Client: What is the target, and where does the binder sit?

Consultant: It is a putative acetyltransferase from Gallaecimonas pentaromativorans. The site is a mostly helical surface, mixing hydrophobic and polar side chains.

Client: The target sequence is: MIRQLKSQADRQMVSDIWLASAPKALAYLPRHQWQQELCWLNEQLLAQSEAWLYDDGRVRGFVLLSRDGLNHLCVDPDAERRGIGRALLSFAQSRRHPLRLSAPCQHKDAIAFFRHQGFKPVSEQLDGRTGQWQLLMIHSTSQGYFQR

The starting minibinder is: SNMTKEEREAKVKELEAQLMAKVEAKKGKGLTKTEKFGEAFYEVLDDLEGDPDEPVDPEVLAELVKTFLKNN

Computed backbone of the complex, before any changes:
């Protein structure tokens, strides 16, 4: 079931999942940028985000939502390919209309996953923080009546 | 990565020792688990020879994370 992050124990489990998933997520970056990116997930970001957990007796993944979009989506590598990422993304899509995200252009599997979930590419942008190209993607409902 | 299995295993052992020493030095400083790992790992990477713009082998990084999480 998907539940809101509430406790310090929850924050610790989120940190463990992030650390476990980081090697694949950061592999495309120069070595000198890894400390900054490993520490990007911190107490301030968690406090500023609407954070939701996938919990089936153990926290298996999480999603962090901002006002405008998806800040982060992680699944414990030991729990991959069980539909958890899709469940978290569908939940995020239900809470934001539209839902925006940016993914590194090098993360082809992630981009394919988002496209399969109905996200469409909008533009490529250079991320000033990492110096790497990001693909902005947007999911909008077919009704579109919440757009301005 | 271009490393053989033997080269990767030796590198992991070396880096694990360095990492755990750095983690120990950060105890009692009020850092979260993620901050402790991140700062310790950065110092290990900063000490490495070679091109700082080359990515670390992600399998090496994954092993280091597993060791850190097992012991912390």
């Amino acid at each position: 079931m998907i539940r809101q992050l509430k406790s310090q124990a929850d924050r610790q489990m989120v940190s463990d999942i992030w650390l476990a998933s980081a090697p694949k997520a950061l592999a495309y970056l120069p070595r000198h940028q890894w400390q900054q990116e490993l520490c990007w997930l911190n107490e301030q970001l968690l406090a500023q985000s609407e954070a939701w957990l996938y919990d089936d007796g153990r926290v298996r993944g999480f999603v962090l939502l901002s006002r405008d979009g998806l800040n982060h989506l992680c699944v414990d590598p030991d729990a991959e390919r069980r539909g958890i990422g899709r469940a978290l993304l569908s939940f995020a899509q239900s809470r934001r209309h539209p839902l925006r995200l940016s993914a590194p252009c090098q993360h082809k599997d992630a981009i394919a996953f988002f496209r399969h979930q109905g996200f469409k590419p909008v533009s490529e942008q250079l991320d000033g923080r990492t110096g790497q190209w990001q693909l902005l993607m947007i999911h909008s409902t077919s009704q579109g009546y919440f757009q301005r | 990565s271009n490393m053989t299995k033997e080269e990767r295993e030796a590198k992991v052992k070396e880096l694990e020792a360095q990492l755990m020493a750095k983690v120990e030095a950060k105890k009692g400083k009020g850092l979260t688990k993620t901050e402790k790992f991140g700062e310790a790992f950065y110092e290990v990477l900063d000490d490495l020879e070679g091109d700082p713009d080359e990515p670390v082998d992600p399998e090496v990084l994954a092993e280091l994370v597993k060791t850190f999480l097992k012991n912390n």

Consultant: Its second and third helices, and the loop between them, face target residues including L19, P23, R31 and W34. All structures and outcomes here are computed, so the verdicts reflect predicted interface quality rather than measured affinity.

Client: Take binder mutation P58->W. The proline, in helix 3, rests against target A27.

Consultant: This scores above the start and is carried forward. W58 keeps A27 and reaches target P23 and K24, probably because its broad ring covers nonpolar surface that proline cannot.

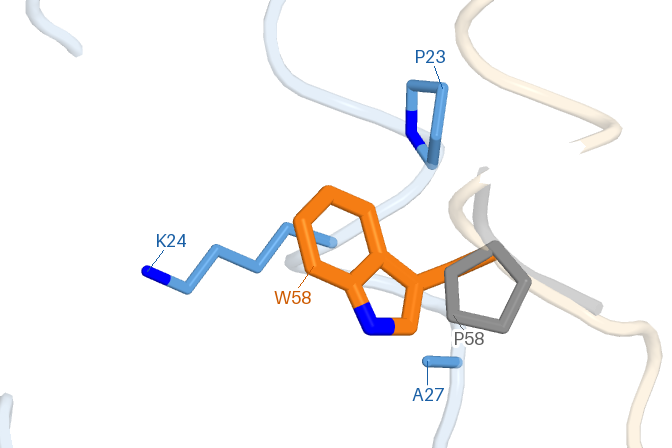
P58->W beside target P23, K24 and A27, with the old side chain gray, the new one orange and target residues blue. The close-ups each come from a single predicted structure, whose polar contacts are dashed; some don't hold up in repeat predictions, and the text doesn't count them.

Client: What about G38->Q in helix 2? The glycine only grazes target Q35 and L38.

Consultant: It is expected to hurt. Q38 hydrogen-bonds to the backbone of target L38, but binder T34 trades target S15 for Q12, and binder V65 loses target P23. Those adjustments may outweigh the new bond.

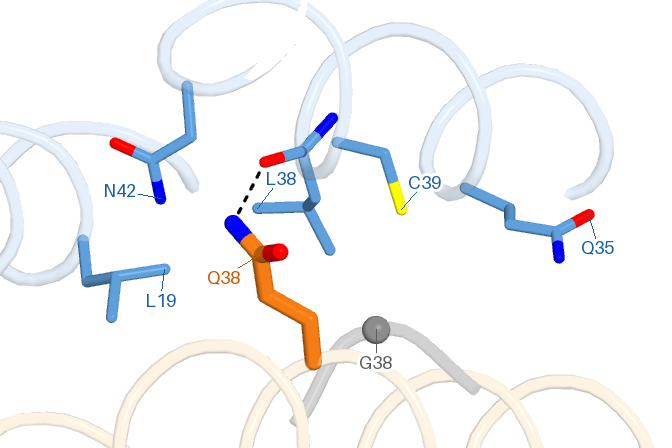
G38->Q with target L19, Q35, L38 and N42.

Client: And D46->M, also in helix 2? The aspartate has no consistent target contact.

Consultant: The design is inferior by the score. Methionine finds no lasting partner either, though binder E49 gains a hydrogen bond involving backbone with target R31. The contacts don't explain the decline.

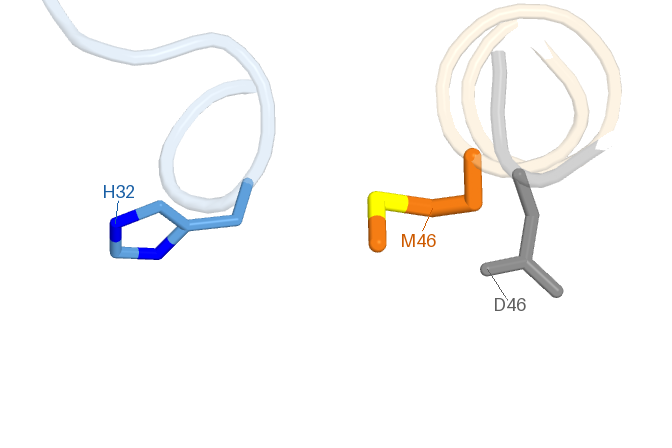
D46->M near target H32.

Client: Suppose we pair Y42->L with D53->E. The tyrosine, in helix 2, lies against target Q35, and the loop aspartate hydrogen-bonds to target H32.

Consultant: That scores far below the best design so far, with no reliable placement of the binder. Glutamate's extra length could upset the H32 bond, or leucine could fit poorly; the effects can't be separated.

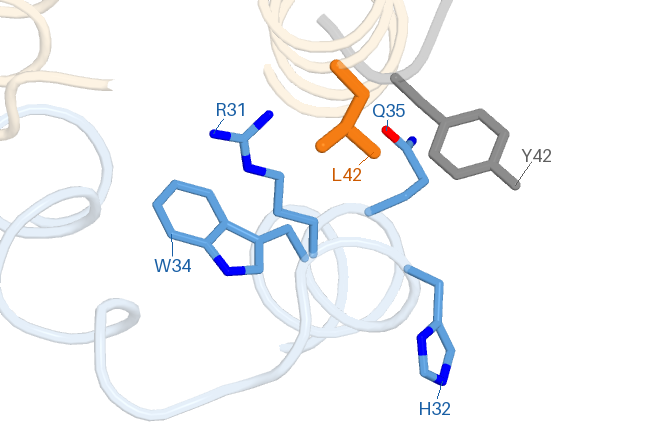
Y42->L with target R31, H32, W34 and Q35.

Client: How about E39->R, E54->I and V65->L? The glutamates brush target Q35 and R31 respectively, while the valine, in helix 3, contacts target L19 and P23.

Consultant: Together they are expected to hurt badly, and the binding arrangement becomes uncertain. Leucine may crowd a snug spot, but removing two negative charges and adding a positive one could also matter.

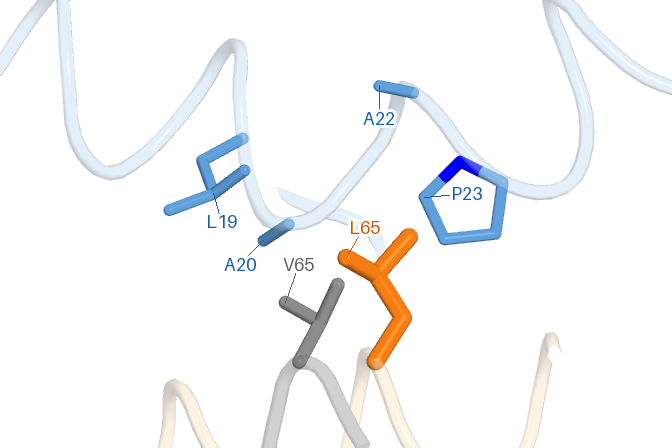
V65->L, overlaid on the earlier pose, with target L19, A20, A22 and P23.

Client: What if G38->Q and D46->M come with P55->T? G38 grazes target Q35 and L38, D46 has no steady partner, and the loop proline skims target A27 and L29.

Consultant: This design is far superior by the score, and all three mutations join W58. T55 packs against target Y28 and L29, M46 now meets target R31 and H32, and Q38 again bonds to the target L38 backbone. Binder Y42 also bonds to the backbone of target H32. Since Q38 and M46 each hurt alone, replacing the rigid proline may let them settle, but T55 is never tested by itself.

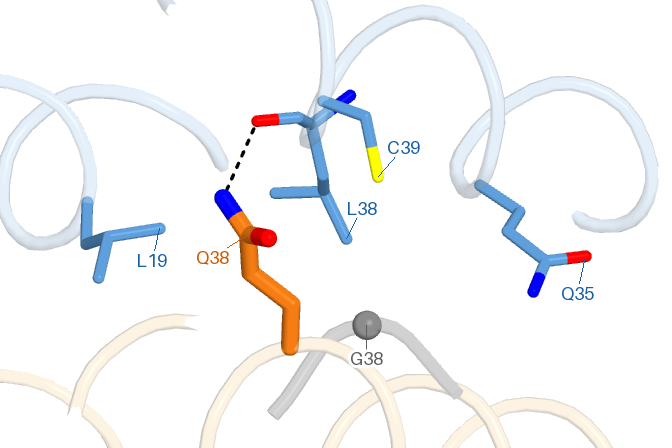
G38->Q with target L19, Q35, L38 and C39.

Client: Now Y42->M. The tyrosine has that H32 backbone bond and lies against target H32 and Q35.

Consultant: The score is essentially level, so tyrosine stays. The binder shifts, and methionine nestles against target W34, Q35 and L38. Hydrophobic packing plausibly offsets the lost hydrogen bonds.

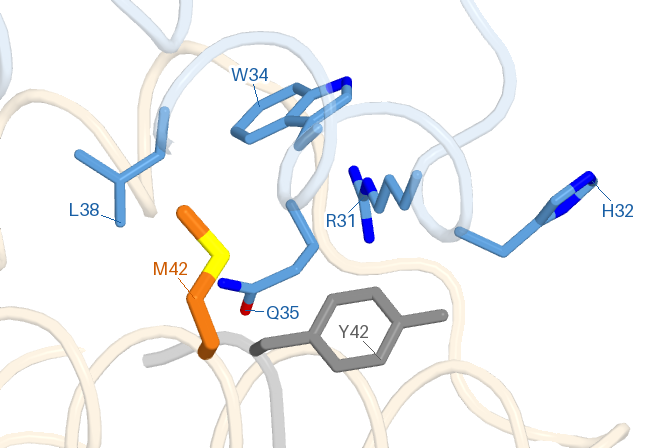
Y42->M with target R31, H32, W34, Q35 and L38.

Client: Consider L45->Y with P52->Q. The leucine, in helix 2, packs against target R31 and W34, with a backbone-mediated bond to R31. The loop proline bonds backbone to backbone with R31 and H32.

Consultant: The pair falls far below the best design so far and yields no trustworthy complex. Tyrosine might be too bulky beside W34, or the loop might need proline to present its backbone.

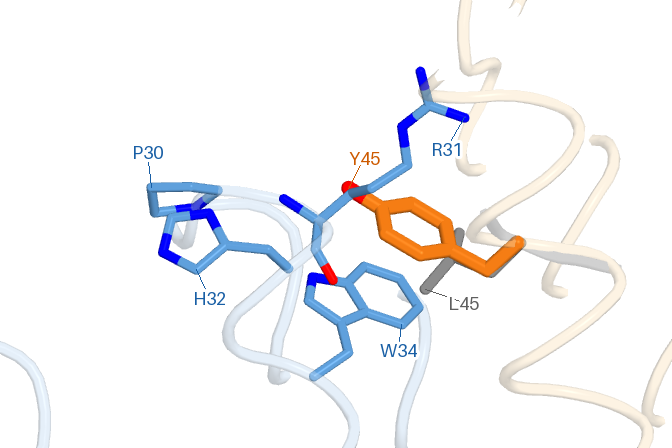
L45->Y, overlaid on the earlier pose, with target P30, R31, H32 and W34.

Client: And A17->E with L48->N? The alanine, in helix 1, has no regular target contact; the leucine, in helix 2, has a backbone-mediated bond to target R31.

Consultant: They make little difference to the score and aren't kept. Neither new residue holds a target contact, and binder L45, E49 and G50 also lose their backbone-mediated bonds to R31. Those particular bonds may contribute little.

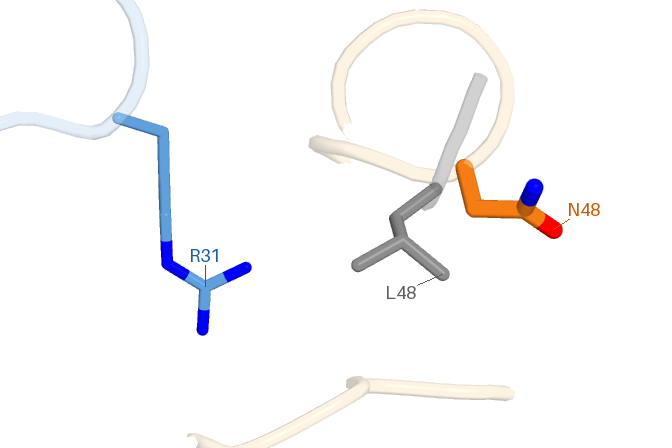
L48->N near target R31.

Client: What of Y42->L, T55->P and W58->L? On the target, Y42 engages H32 and Q35, T55 touches Y28 and L29, and W58 covers P23, K24 and A27.

Consultant: A large loss is predicted, with no dependable pose. The design restores the loop proline and shrinks the helpful tryptophan, so several supports may go at once. Both designs containing L42 fare badly, but neither isolates it.

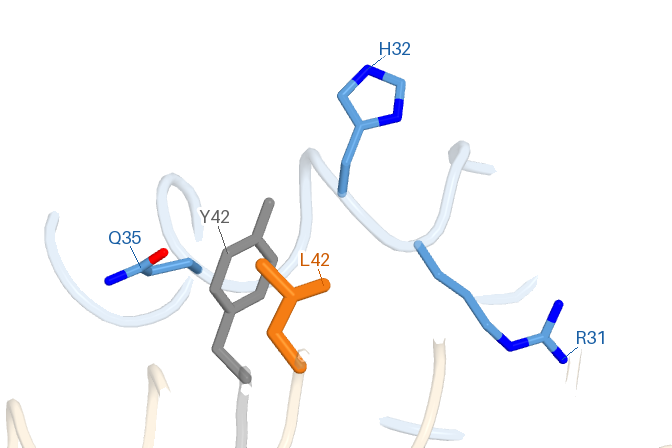
Y42->L with target R31, H32 and Q35.

Client: Take D53->H with A62->V. The aspartate hydrogen-bonds to target H32, and the alanine, in helix 3, sits against target P23.

Consultant: By the score this is much inferior, and the binder's position is unresolved. Branched valine may not fit where alanine does, or histidine may be a poor partner for H32.

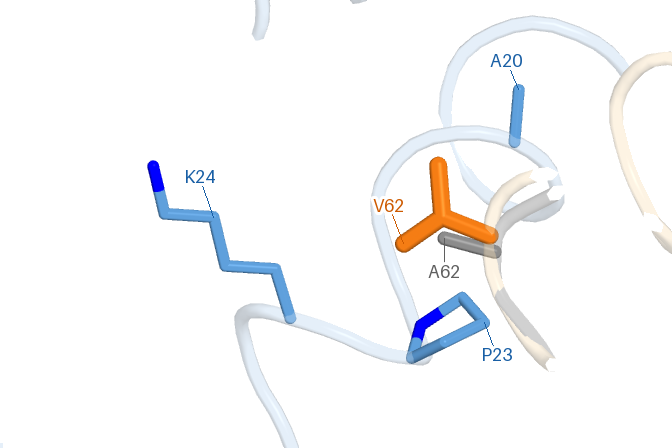
A62->V, overlaid on the earlier pose, with target A20, P23 and K24.

Client: How about Y42->M with E49->D? Y42 engages target H32 and Q35, while E49, in helix 2, has a backbone-mediated bond to target R31.

Consultant: This scores above the best design so far, and both mutations are carried forward. The binder shifts: M42 packs against target W34, Q35 and L38, and D49 forms a salt bridge with R31. Binder Q38 gains a bond to target S15, and binder F41 reaches target L19. Since M42 alone is neutral, aspartate appears to supply the gain in this setting, perhaps because its shorter side chain positions the charge better.

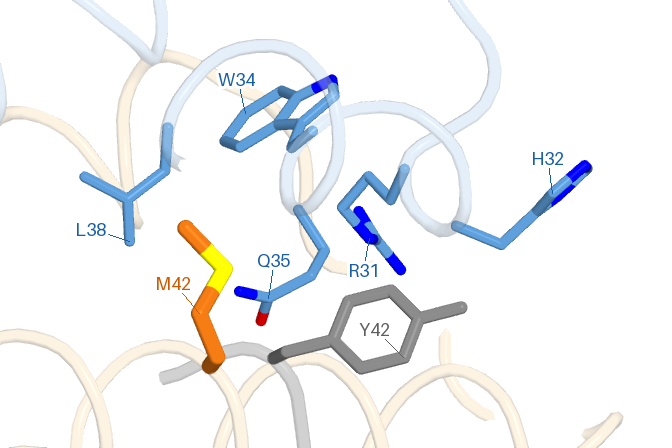
Y42->M with target R31, H32, W34, Q35 and L38.

Client: Then M42->Q with L61->W? M42 contacts target W34, Q35 and L38; L61, in helix 3, contacts target P23 and W34.

Consultant: It scores far lower. W61 adds target A22 and L26, but Q42 loses W34, binder V56 loses its bond to target R31, and binder K66 stops packing against target D78. The larger ring may displace the binder, or polar glutamine may suit the patch poorly. A wider footprint is no guarantee of improvement.

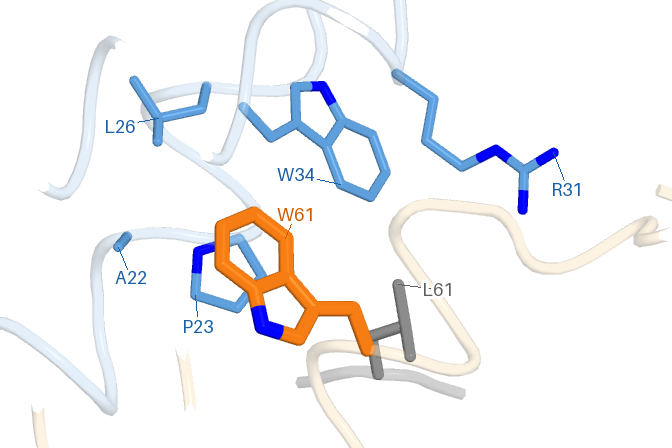
L61->W with target A22, P23, L26, R31 and W34.

Client: What about K33->R with D49->H? The lysine, in helix 2, leans on target Q12, and D49 pairs with target R31.

Consultant: These are expected to hurt greatly, and no convincing pose emerges. Histidine removes the negative charge facing R31, a likely cause, although the bulkier arginine could contribute.

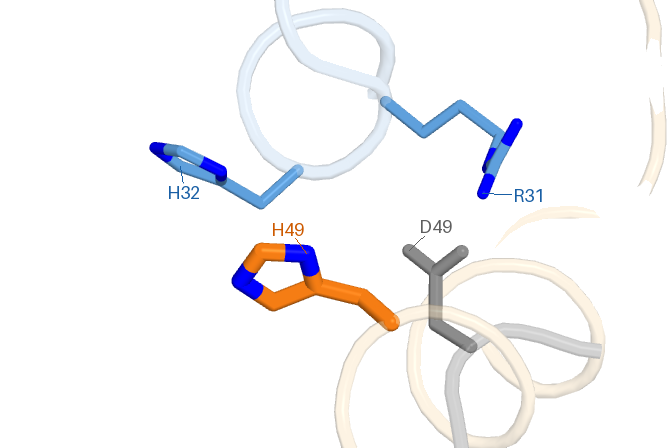
D49->H with target R31 and H32.

Client: And V65->A alone? The valine now packs against target L19 and A20.

Consultant: The result is far inferior by the score. Alanine scarcely reaches either residue. Losing two methyl groups probably leaves a gap in the hydrophobic interface, which binder Q38's new contact with L19 doesn't make up for.

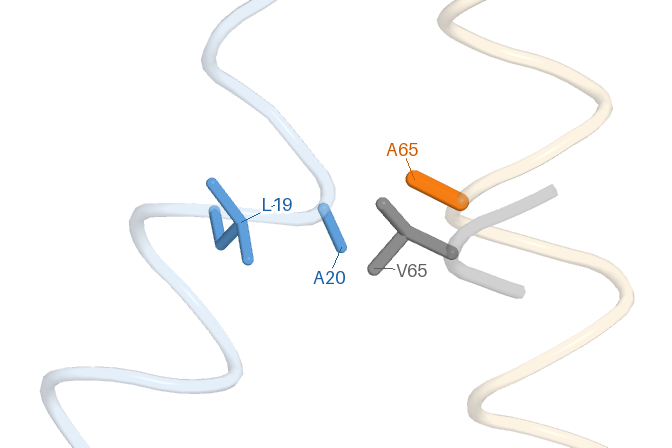
V65->A with target L19 and A20.

Client: Consider Q38->W, F41->Q and M42->E, all in helix 2. On the target, Q38 bonds to S15 and N42 and touches L38, F41 covers L19 and W34, and M42 meets W34, Q35 and L38.

Consultant: The trio scores far below the best design so far, without a credible docking arrangement. It replaces a hydrogen-bonding amide with a bulky ring and puts polar groups against hydrophobic surface. Any of these changes could be responsible.

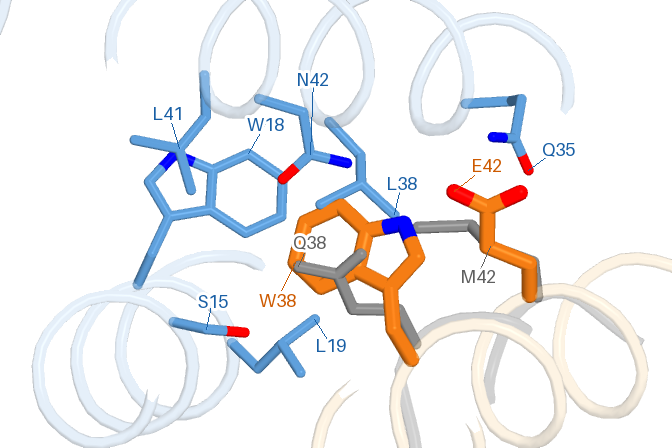
Q38->W and M42->E, overlaid on the earlier pose, with target S15, L19, Q35, L38 and N42.

Client: What about L48->I with V56->A? L48 just brushes target R31, and V56, in the loop, has a backbone-mediated bond to it.

Consultant: The score drops steeply, and the pose becomes doubtful. The contacts don't explain this well, since alanine retains a backbone. These side chains may help shape the binder around R31.

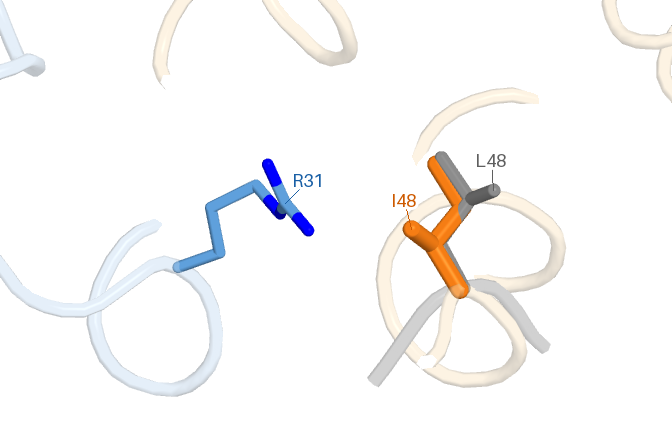
L48->I, overlaid on the earlier pose, near target R31.

Client: And W58->Q? The tryptophan spans target P23, K24 and A27.

Consultant: That is expected to hurt. Glutamine keeps P23 and A27 but loses K24. Like the original proline, it offers less surface than tryptophan, suggesting that broad coverage matters here.

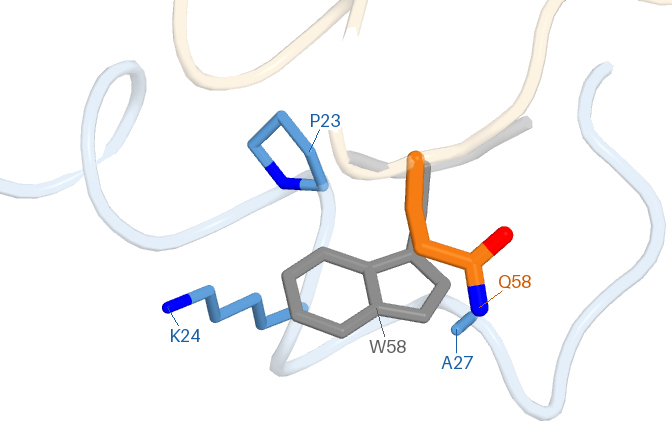
W58->Q with target P23, K24 and A27.

Client: Take F41->Y, A62->V and L69->P. F41 packs against target L19 and W34, A62 against target P23, and L69, in helix 3, against target D16.

Consultant: This lands far below the best design so far, with no well-defined complex. Tyrosine may bury a hydroxyl, valine may crowd P23, and proline may disrupt the helix. None is tested separately.

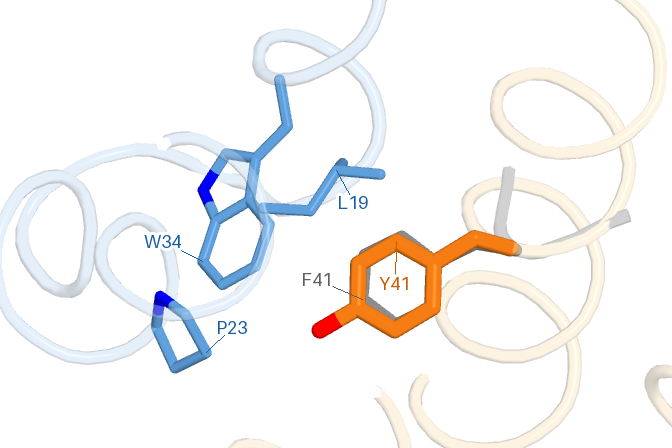
F41->Y with target L19, P23 and W34.

Client: Which design is best overall?

Consultant: The one carrying G38->Q, Y42->M, D46->M, E49->D, P55->T and P58->W. It scores far above the start, and its predicted interface is confident.

Its sequence is: SNMTKEEREAKVKELEAQLMAKVEAKKGKGLTKTEKFQEAFMEVLMDLDGDPDETVDWEVLAELVKTFLKNN

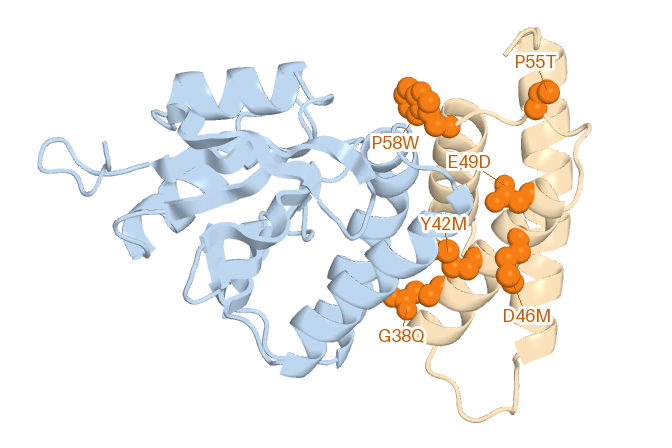
The final complex, with the target pale blue, the binder pale orange and side chains that differ from the start as orange spheres.

Client: So what does this target want from a binder?

Consultant: The predictions favor hydrophobic coverage of target L19, P23 and W34, supplied by binder F37, F41, M42, L45, L61, A62 and V65. Single mutations give the clearest evidence: a broad ring at binder position 58, over target P23, K24 and A27, and more bulk than alanine at 65.

Around that core, they favor polar partners: binder D49 for target R31, Q38 for target S15 and N42, and K66 in a salt bridge with target D78. Context matters, since Q38 and M46 are favored only when combined with T55.

The clearest things to avoid are smaller side chains at binder positions 58 and 65. More tentatively, because these mutations come in groups, the predictions disfavor polar replacements at 41 and 42, extra bulk at 45, 61 or 62, loss of the acid at 49, and changes to loop residues P52, D53 and V56.